# Side chains at the interface of a minibinder and a cytidyltransferase-like protein

The target, a bacterial cytidyltransferase-like domain-containing protein: MVKVMVFGAFDGLHEGHKEMFKEAKTYGQYLVAFVTQDHIIQHLKGHLPKLDLGERMAALQDEDAVDEVLVGDIVLETWEVVKKYRPDVIACGYDQADLKKSLEKNLAKIGYKPRIVTLKAFEPDKYHSSLLNN

The starting binder, a 79-residue miniprotein: MKEERRRLLDRFIEELERERPDTEEAALRVLRRVARELGLDPSFARMLAELIRYHFRNVPGGPPALLAMFERVRRRMRR

Predicted complex (target, then binder):
Amino acid sequence: MVKVMVFGAFDGLHEGHKEMFKEAKTYGQYLVAFVTQDHIIQHLKGHLPKLDLGERMAALQDEDAVDEVLVGDIVLETWEVVKKYRPDVIACGYDQADLKKSLEKNLAKIGYKPRIVTLKAFEPDKYHSSLLNN
Amino acid sequence: MKEERRRLLDRFIEELERERPDTEEAALRVLRRVARELGLDPSFARMLAELIRYHFRNVPGGPPALLAMFERVRRRMRR
């Protein structure tokens, strides 16, 4: 069973997220979404999310493509969820280029070599409304 | 499948209200018991367990605050 991991705040699901999940699911049979904790979002964006962690995780339960929903790392760039969960594929969205670079720089401490891909279905120039990710 | 997850969450909320666990381990024990009794899909149980751990590590308040969090989760899932 090929396990695929995606990350995100998921602060209001929209069609861009759903297309991202469908594309991510083409890489494996089991899709896990790791949901960013509230304090990480506040640090990165300067404000708390519109929906709390539990609400954001609950919304993902309605997505047929998403098989499991778990809490993301408590500290940025530690990659503890990757080390523990050991996905076969890590699928990065359009706005996650810096995250992808950080993951690639930290592969030695992660302790194995997952396949890292960039999803095409969720591109910033094509999906302007997704940049407002509610 | 979605109905089964909602039934677990409903039952878990009932047990939280009845038992009012005030530690992470006590709340996890309630969840494990309810999940075992209903024969639940393990992935949803793991999600609820992660939320329990998050709550006790990051959210002030006692049993009413834990209950309120899961009531918000339930509201979101019904939509």

Binder helices 1, 3 and 4 face a target helix running from Leu53 to Asp62 and a neighbouring strand, Glu68 to Val71. All structures and outcomes here are computed rather than measured, and real binding may differ.

Each mutant is compared with the baseline, the best design so far. Changed residues belong to the binder, and the residues they touch belong to the target.

## The face of helix 3

Binder Ser43 touches Glu68, while Met47 lies against Met57, Gln61 and Val69. Does S43R/M47V reduce predicted binding?

Prediction: Yes, sharply, and no reliable bound pose emerges. Short, branched valine probably cannot span the surface methionine covers, though the arginine may also be responsible.

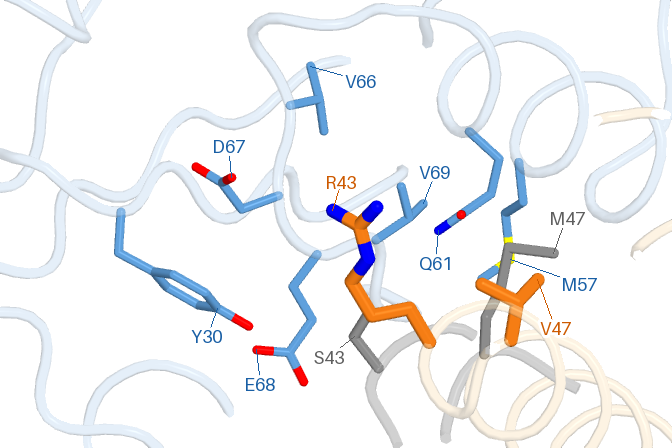
S43R/M47V near target Met57, Gln61, Glu68 and Val69, with old side chains gray, new ones orange and target residues blue. Each close-up shows one of several predicted models, with close polar atoms joined by dashes; some don't hold up in repeat predictions, and the text doesn't count them.

Binder Glu50 rests on Leu70 and Val71 and hydrogen-bonds to the Val71 backbone. True or false: S43K/E50Y, which also replaces the serine beside Glu68, would favor binding in the model.

Prediction: False; it would strongly disfavor binding. Lys43 touches Tyr30 instead of Glu68. Tyr50 still meets Leu70 and Val71 but lacks the backbone hydrogen bond, a plausible part of the cost.

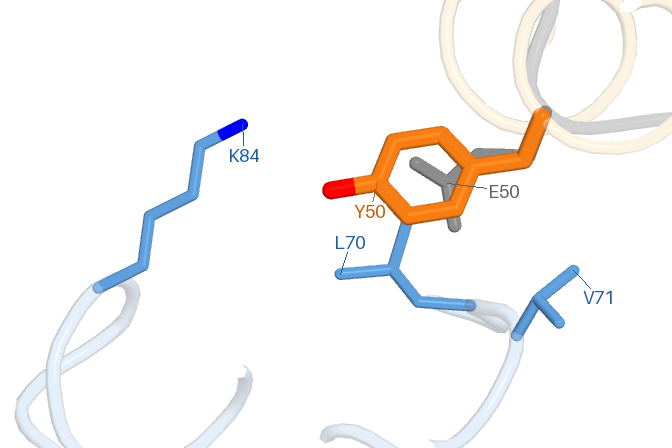
E50Y beside target Leu70 and Val71.

Next to Glu50 and its backbone bond, binder Leu51 nestles against Leu53, Gly54 and Met57. Is E50K/L51E expected to be neutral for binding?

Prediction: No, it is very detrimental, leaving the binder's placement uncertain. Lysine cannot accept a hydrogen bond as glutamate does, and Glu51 would bring charge into a nonpolar patch. Either could explain the result.

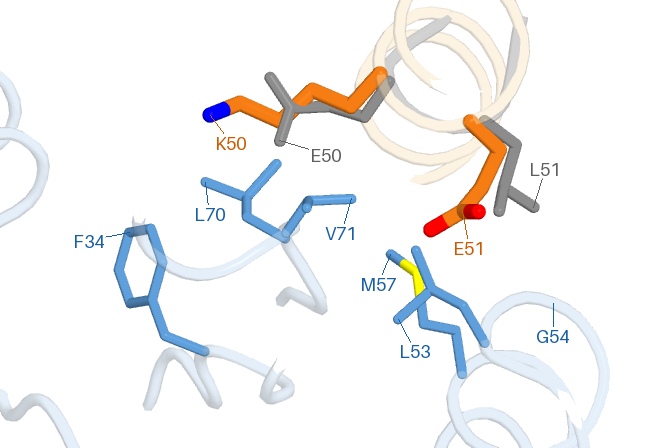
E50K/L51E laid onto the baseline's pose, near target Leu53, Gly54, Met57 and Val71.

Binder Lys2 touches Asp62, and Tyr54 leans on Gln37 and Leu53. Is K2R/Y54I predicted to strengthen or weaken binding?

Prediction: To weaken it. Arg2 gains a hydrogen bond to the Asp62 backbone and a salt bridge with Asp64, and binder Arg57 reaches Ile74. Ile54 keeps Leu53 but trades Gln37 for Val71. Losing the broad aromatic ring may outweigh the gains.

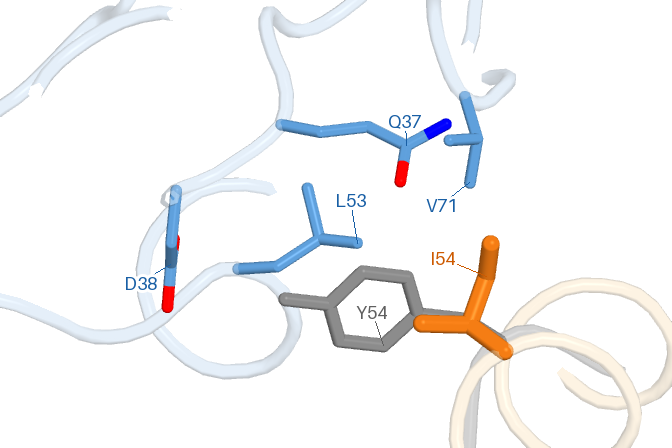
Y54I among target Gln37, Leu53 and Val71.

Binder Arg46 forms a salt bridge with Glu68, and Leu51 covers the patch around Gly54. Comment on whether R46Y/L51F favors or disfavors modelled binding.

Prediction: It heavily disfavors binding, and the model finds no convincing complex. Tyrosine cannot preserve the charge pair, and phenylalanine may crowd the target helix.

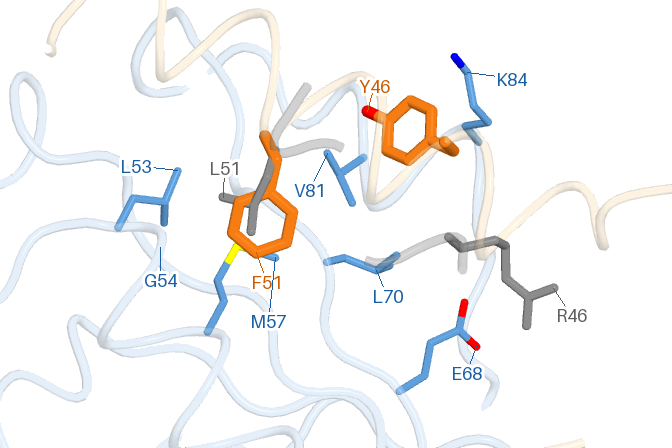
R46Y/L51F near target Leu53, Gly54, Met57 and Glu68.

## Contacts along the target helix

Binder Arg5 hydrogen-bonds to Gln61, while Arg72 forms a salt bridge with Asp52 and touches Glu55. Does R5M/R72A lower the computed affinity?

Prediction: Yes, greatly, with no dependable pose. Neither replacement can maintain those polar links, and removing two positive charges probably suits this acidic surface poorly.

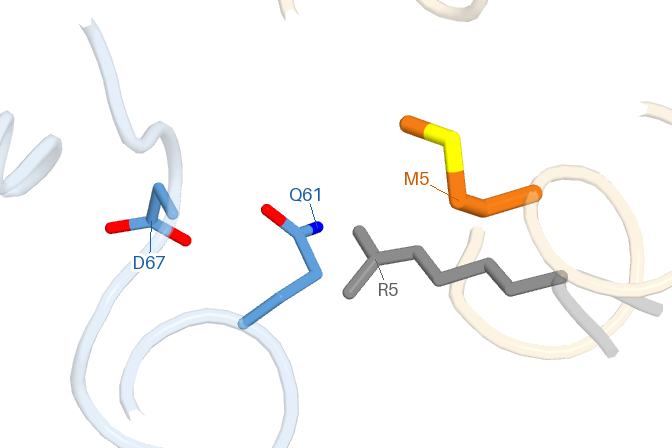
R5M near target Gln61 and Asp67.

Binder Val73 sits against Gly54 and Ala58, and Lys2 against Asp62. True or false: K2S/V73P would favor predicted binding.

Prediction: False; it would disfavor binding severely, and the docking becomes uncertain. Proline lacks the backbone NH needed within a helix and may distort helix 4, making it the likelier cause.

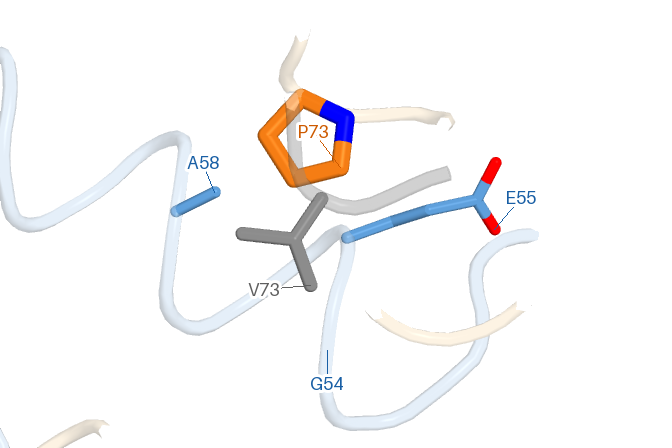
V73P facing target Gly54, Glu55 and Ala58.

R5L/V73A replaces the arginine bonded to Gln61 and the valine on Gly54 and Ala58. Is this neutral for modelled binding?

Prediction: No, it is detrimental. Leu5 touches Gln61 without a hydrogen bond, and Ala73 reaches only Gly54. Binder Met47 loses Val69 and Arg76 loses Ala58, suggesting a looser fit that new bonds from Lys2 to the Gln61 and Val66 backbones do not offset.

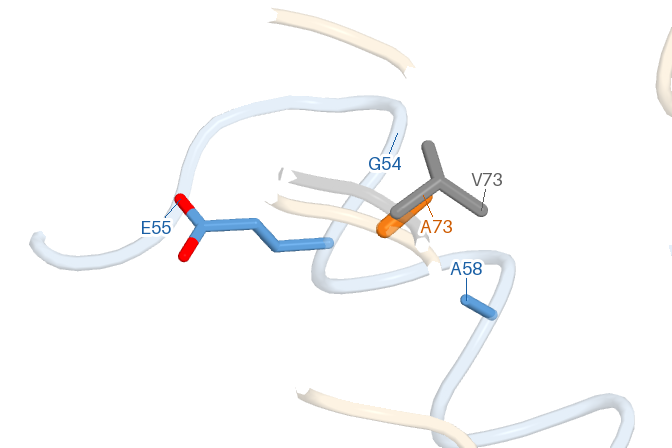
V73A opposite target Gly54 and Ala58.

L51I/R72F alters the leucine on Leu53, Gly54 and Met57 and the arginine paired with Asp52. Is it predicted to strengthen or weaken binding?

Prediction: To weaken it greatly; no credible pose results. Isoleucine is as hydrophobic as leucine but branches nearer the backbone, which may spoil the fit. The forfeited salt bridge could matter just as much.

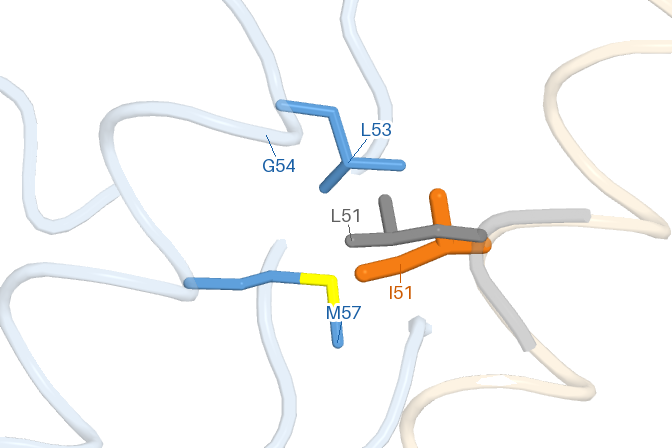
L51I by target Leu53, Gly54 and Met57.

Comment on whether R5K/L51V favors or disfavors computed binding, given Arg5's bond to Gln61 and Leu51's place against the target helix.

Prediction: It strongly disfavors binding. Lys5 keeps the hydrogen bond, but Val51 touches only Gly54, and binder Arg76 loses Ala59. Valine appears too short to reach Leu53 and Met57, although its effect is not isolated.

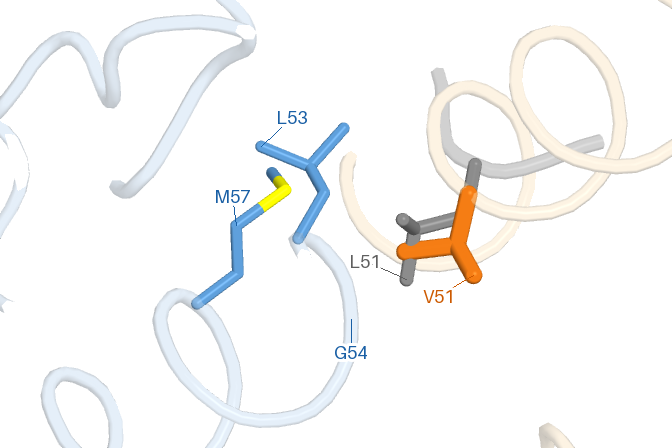
L51V with target Leu53, Gly54 and Met57.

## Helix 3 between the strand and the target helix

Binder Glu50 bonds to the Val71 backbone, and Tyr54 lies on Gln37 and Leu53. Does E50Y/Y54F reduce expected binding?

Prediction: Yes, by a wide margin, and the pose is unreliable. Position 54 loses only a hydroxyl, whereas position 50 loses its carboxylate. Both E50Y mutants fare badly, casting suspicion on that change.

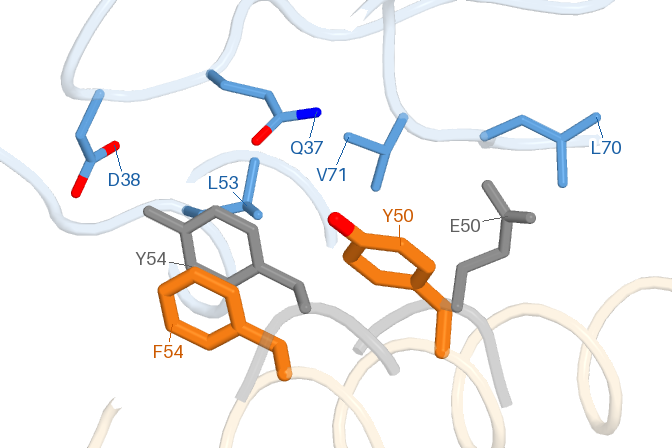
E50Y/Y54F near target Gln37, Leu53, Leu70 and Val71.

Binder Phe44 rests on Gln61, and Glu50 on the strand at Leu70 and Val71. True or false: F44H/E50V would favor binding in the model.

Prediction: False; it would markedly disfavor binding, with no trustworthy complex. Valine's side chain cannot hydrogen-bond to the strand, and the smaller, more polar histidine may cover Gln61 less well.

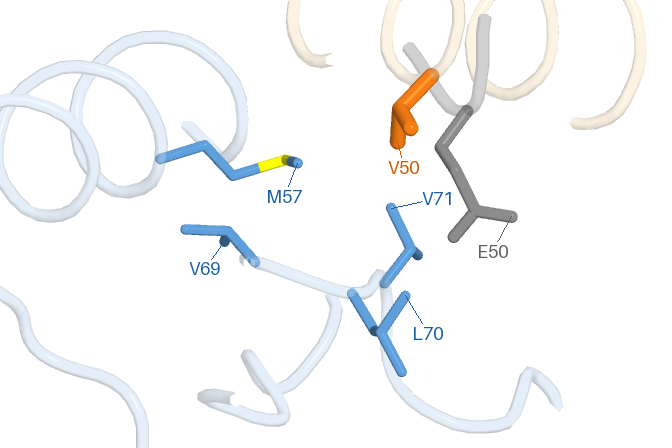
E50V near target Val69, Leu70 and Val71.

Binder Arg57 has no lasting target contact, while Glu50 touches Leu70 and bonds to Val71. Is E50D/R57E neutral for predicted binding?

Prediction: No, it is beneficial, and this mutant becomes the baseline. Asp50 gives up Leu70 but keeps the Val71 contact and backbone bond. Glu57 grazes Ile74, and binder Arg76 loses Ala59. A shorter carboxylate side chain may hold the bond with less flexibility, but the contacts do not clearly explain the gain or assign it to either change.

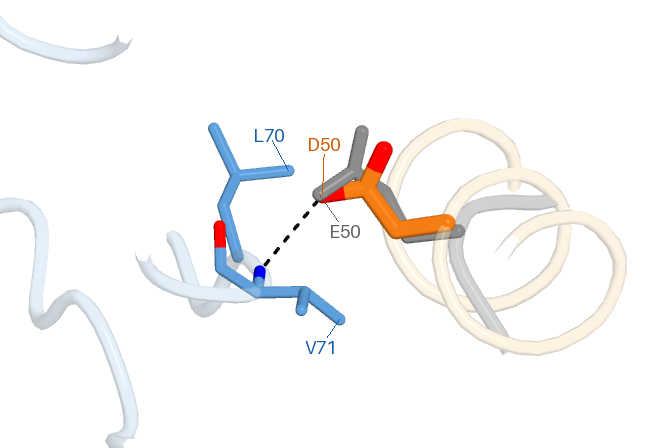
E50D beside target Leu70 and Val71.

In this baseline, binder Arg5 still bonds to Gln61, and Leu51 still meets Leu53, Gly54 and Met57. Is R5K/L51Y predicted to strengthen or weaken binding?

Prediction: To weaken it substantially. Lys5 retains its bond. Tyr51 touches Leu53 and bonds to the Gly54 backbone but loses Met57. Binder Asp50 also loses its Val71 bond and Met77 its Gln61 contact, suggesting that the bulky ring displaces the binder.

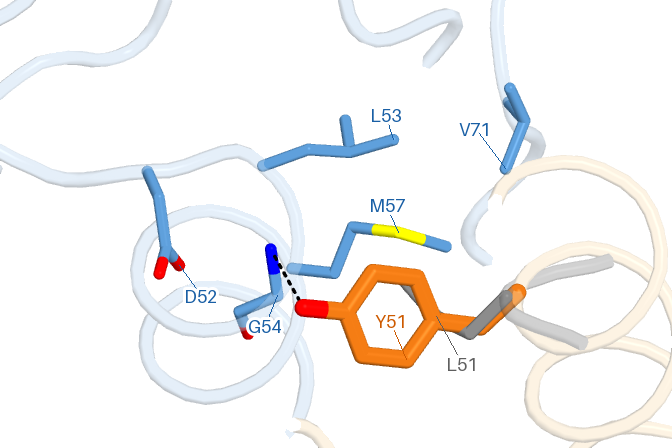
L51Y among target Leu53, Gly54, Met57 and Val71.

## The rim of the interface

Binder Lys2 now only brushes Asp62, and Arg78 has no persistent partner. Comment on whether K2A/R78L favors or disfavors modelled binding.

Prediction: It does neither, and the baseline stays. Neither Ala2 nor Leu78 engages the target steadily, so these positions probably contribute little.

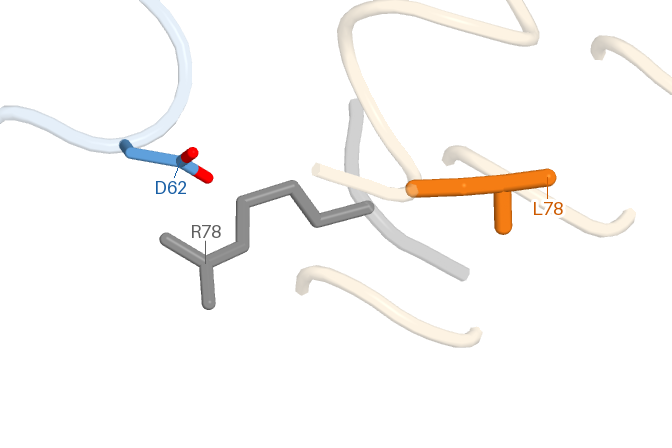
R78L with target Asp62.

Binder Arg76 touches the target's Leu51 and forms a salt bridge with Glu55, while Met77 lies on Ala58 and Gln61. Does R76H/M77Y reduce predicted binding?

Prediction: Yes. His76 shifts to Ala58, Ala59 and Asp62, hydrogen-bonding to Asp62 and the Ala58 backbone, and Tyr77 keeps only Ala58. Binder Arg5 switches from the side chain of Gln61 to its backbone, and Asn58 bonds to Gln37. The new bonds apparently cannot replace the salt bridge and lost packing.

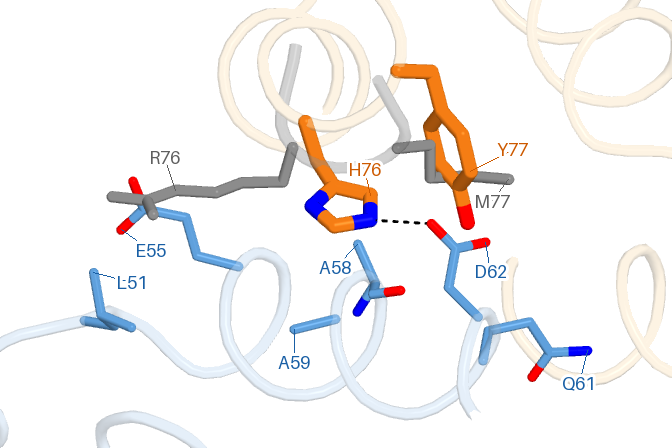
R76H/M77Y near target Glu55, Ala58, Gln61 and Asp62.

Binder Asp41, in a loop, makes no steady target contact, and Asn58 just skims His39. True or false: D41L/N58R would favor computed binding.

Prediction: True, and this mutant becomes the baseline. Arg58 lies against His39 and Ile74, and binder Arg5 adds a bond to the Gln61 backbone. Arginine's reach plausibly extends the interface, though Leu41, still without a partner, could help indirectly.

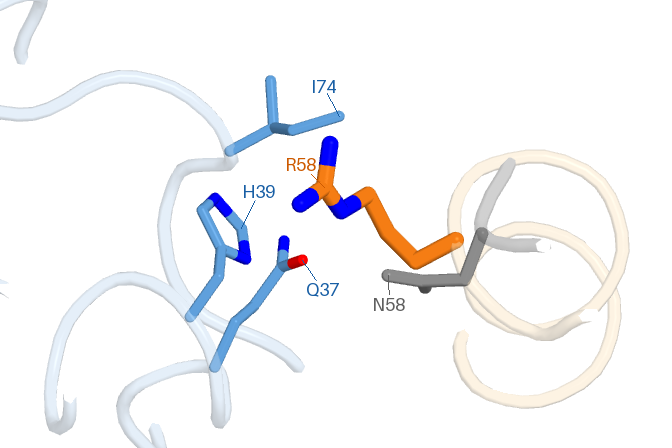
N58R near target Gln37, His39 and Ile74.

## What the target wants from a binder

The best design carries D41L/E50D/R57E/N58R and is predicted to bind far better than the start, with a confidently modelled interface.

Its sequence: MKEERRRLLDRFIEELERERPDTEEAALRVLRRVARELGLLPSFARMLADLIRYHFERVPGGPPALLAMFERVRRRMRR

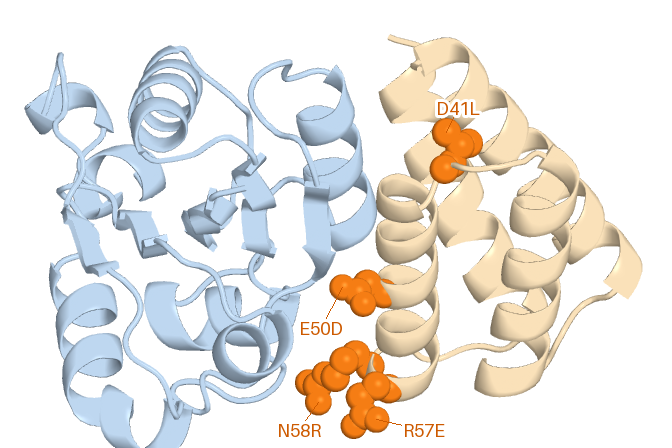
The final complex, with the target pale blue, the binder pale orange and side chains that differ from the start as orange spheres.

Because every mutant combines changes, preferences at single positions are inferences. The predictions favor a closely fitted nonpolar centre on the binder: Met47 against Met57 and Val69, Leu51 against Leu53, Gly54 and Met57, and Val73 and Met77 against Ala58. Aromatic Phe44 and Tyr54 flank it, covering Gln61 and Gln37 respectively.

Around that centre, they favor a carboxylate at binder position 50 for the Val71 backbone, with aspartate in the best design. Binder arginines at 46, 72 and 76 pair with Glu68, Asp52 and Glu55, while Arg5 hydrogen-bonds to Gln61. Long side chains at binder positions 57 and 58 extend the contact to Ile74 and, for Arg58, His39. Positions 2 and 78 appear tolerant.

The predictions argue against reshaping or charging binder Leu51, shortening Met47 or Val73, removing the carboxylate at 50, putting proline in helix 4, or trading salt bridges and close packing for new hydrogen bonds at the rim.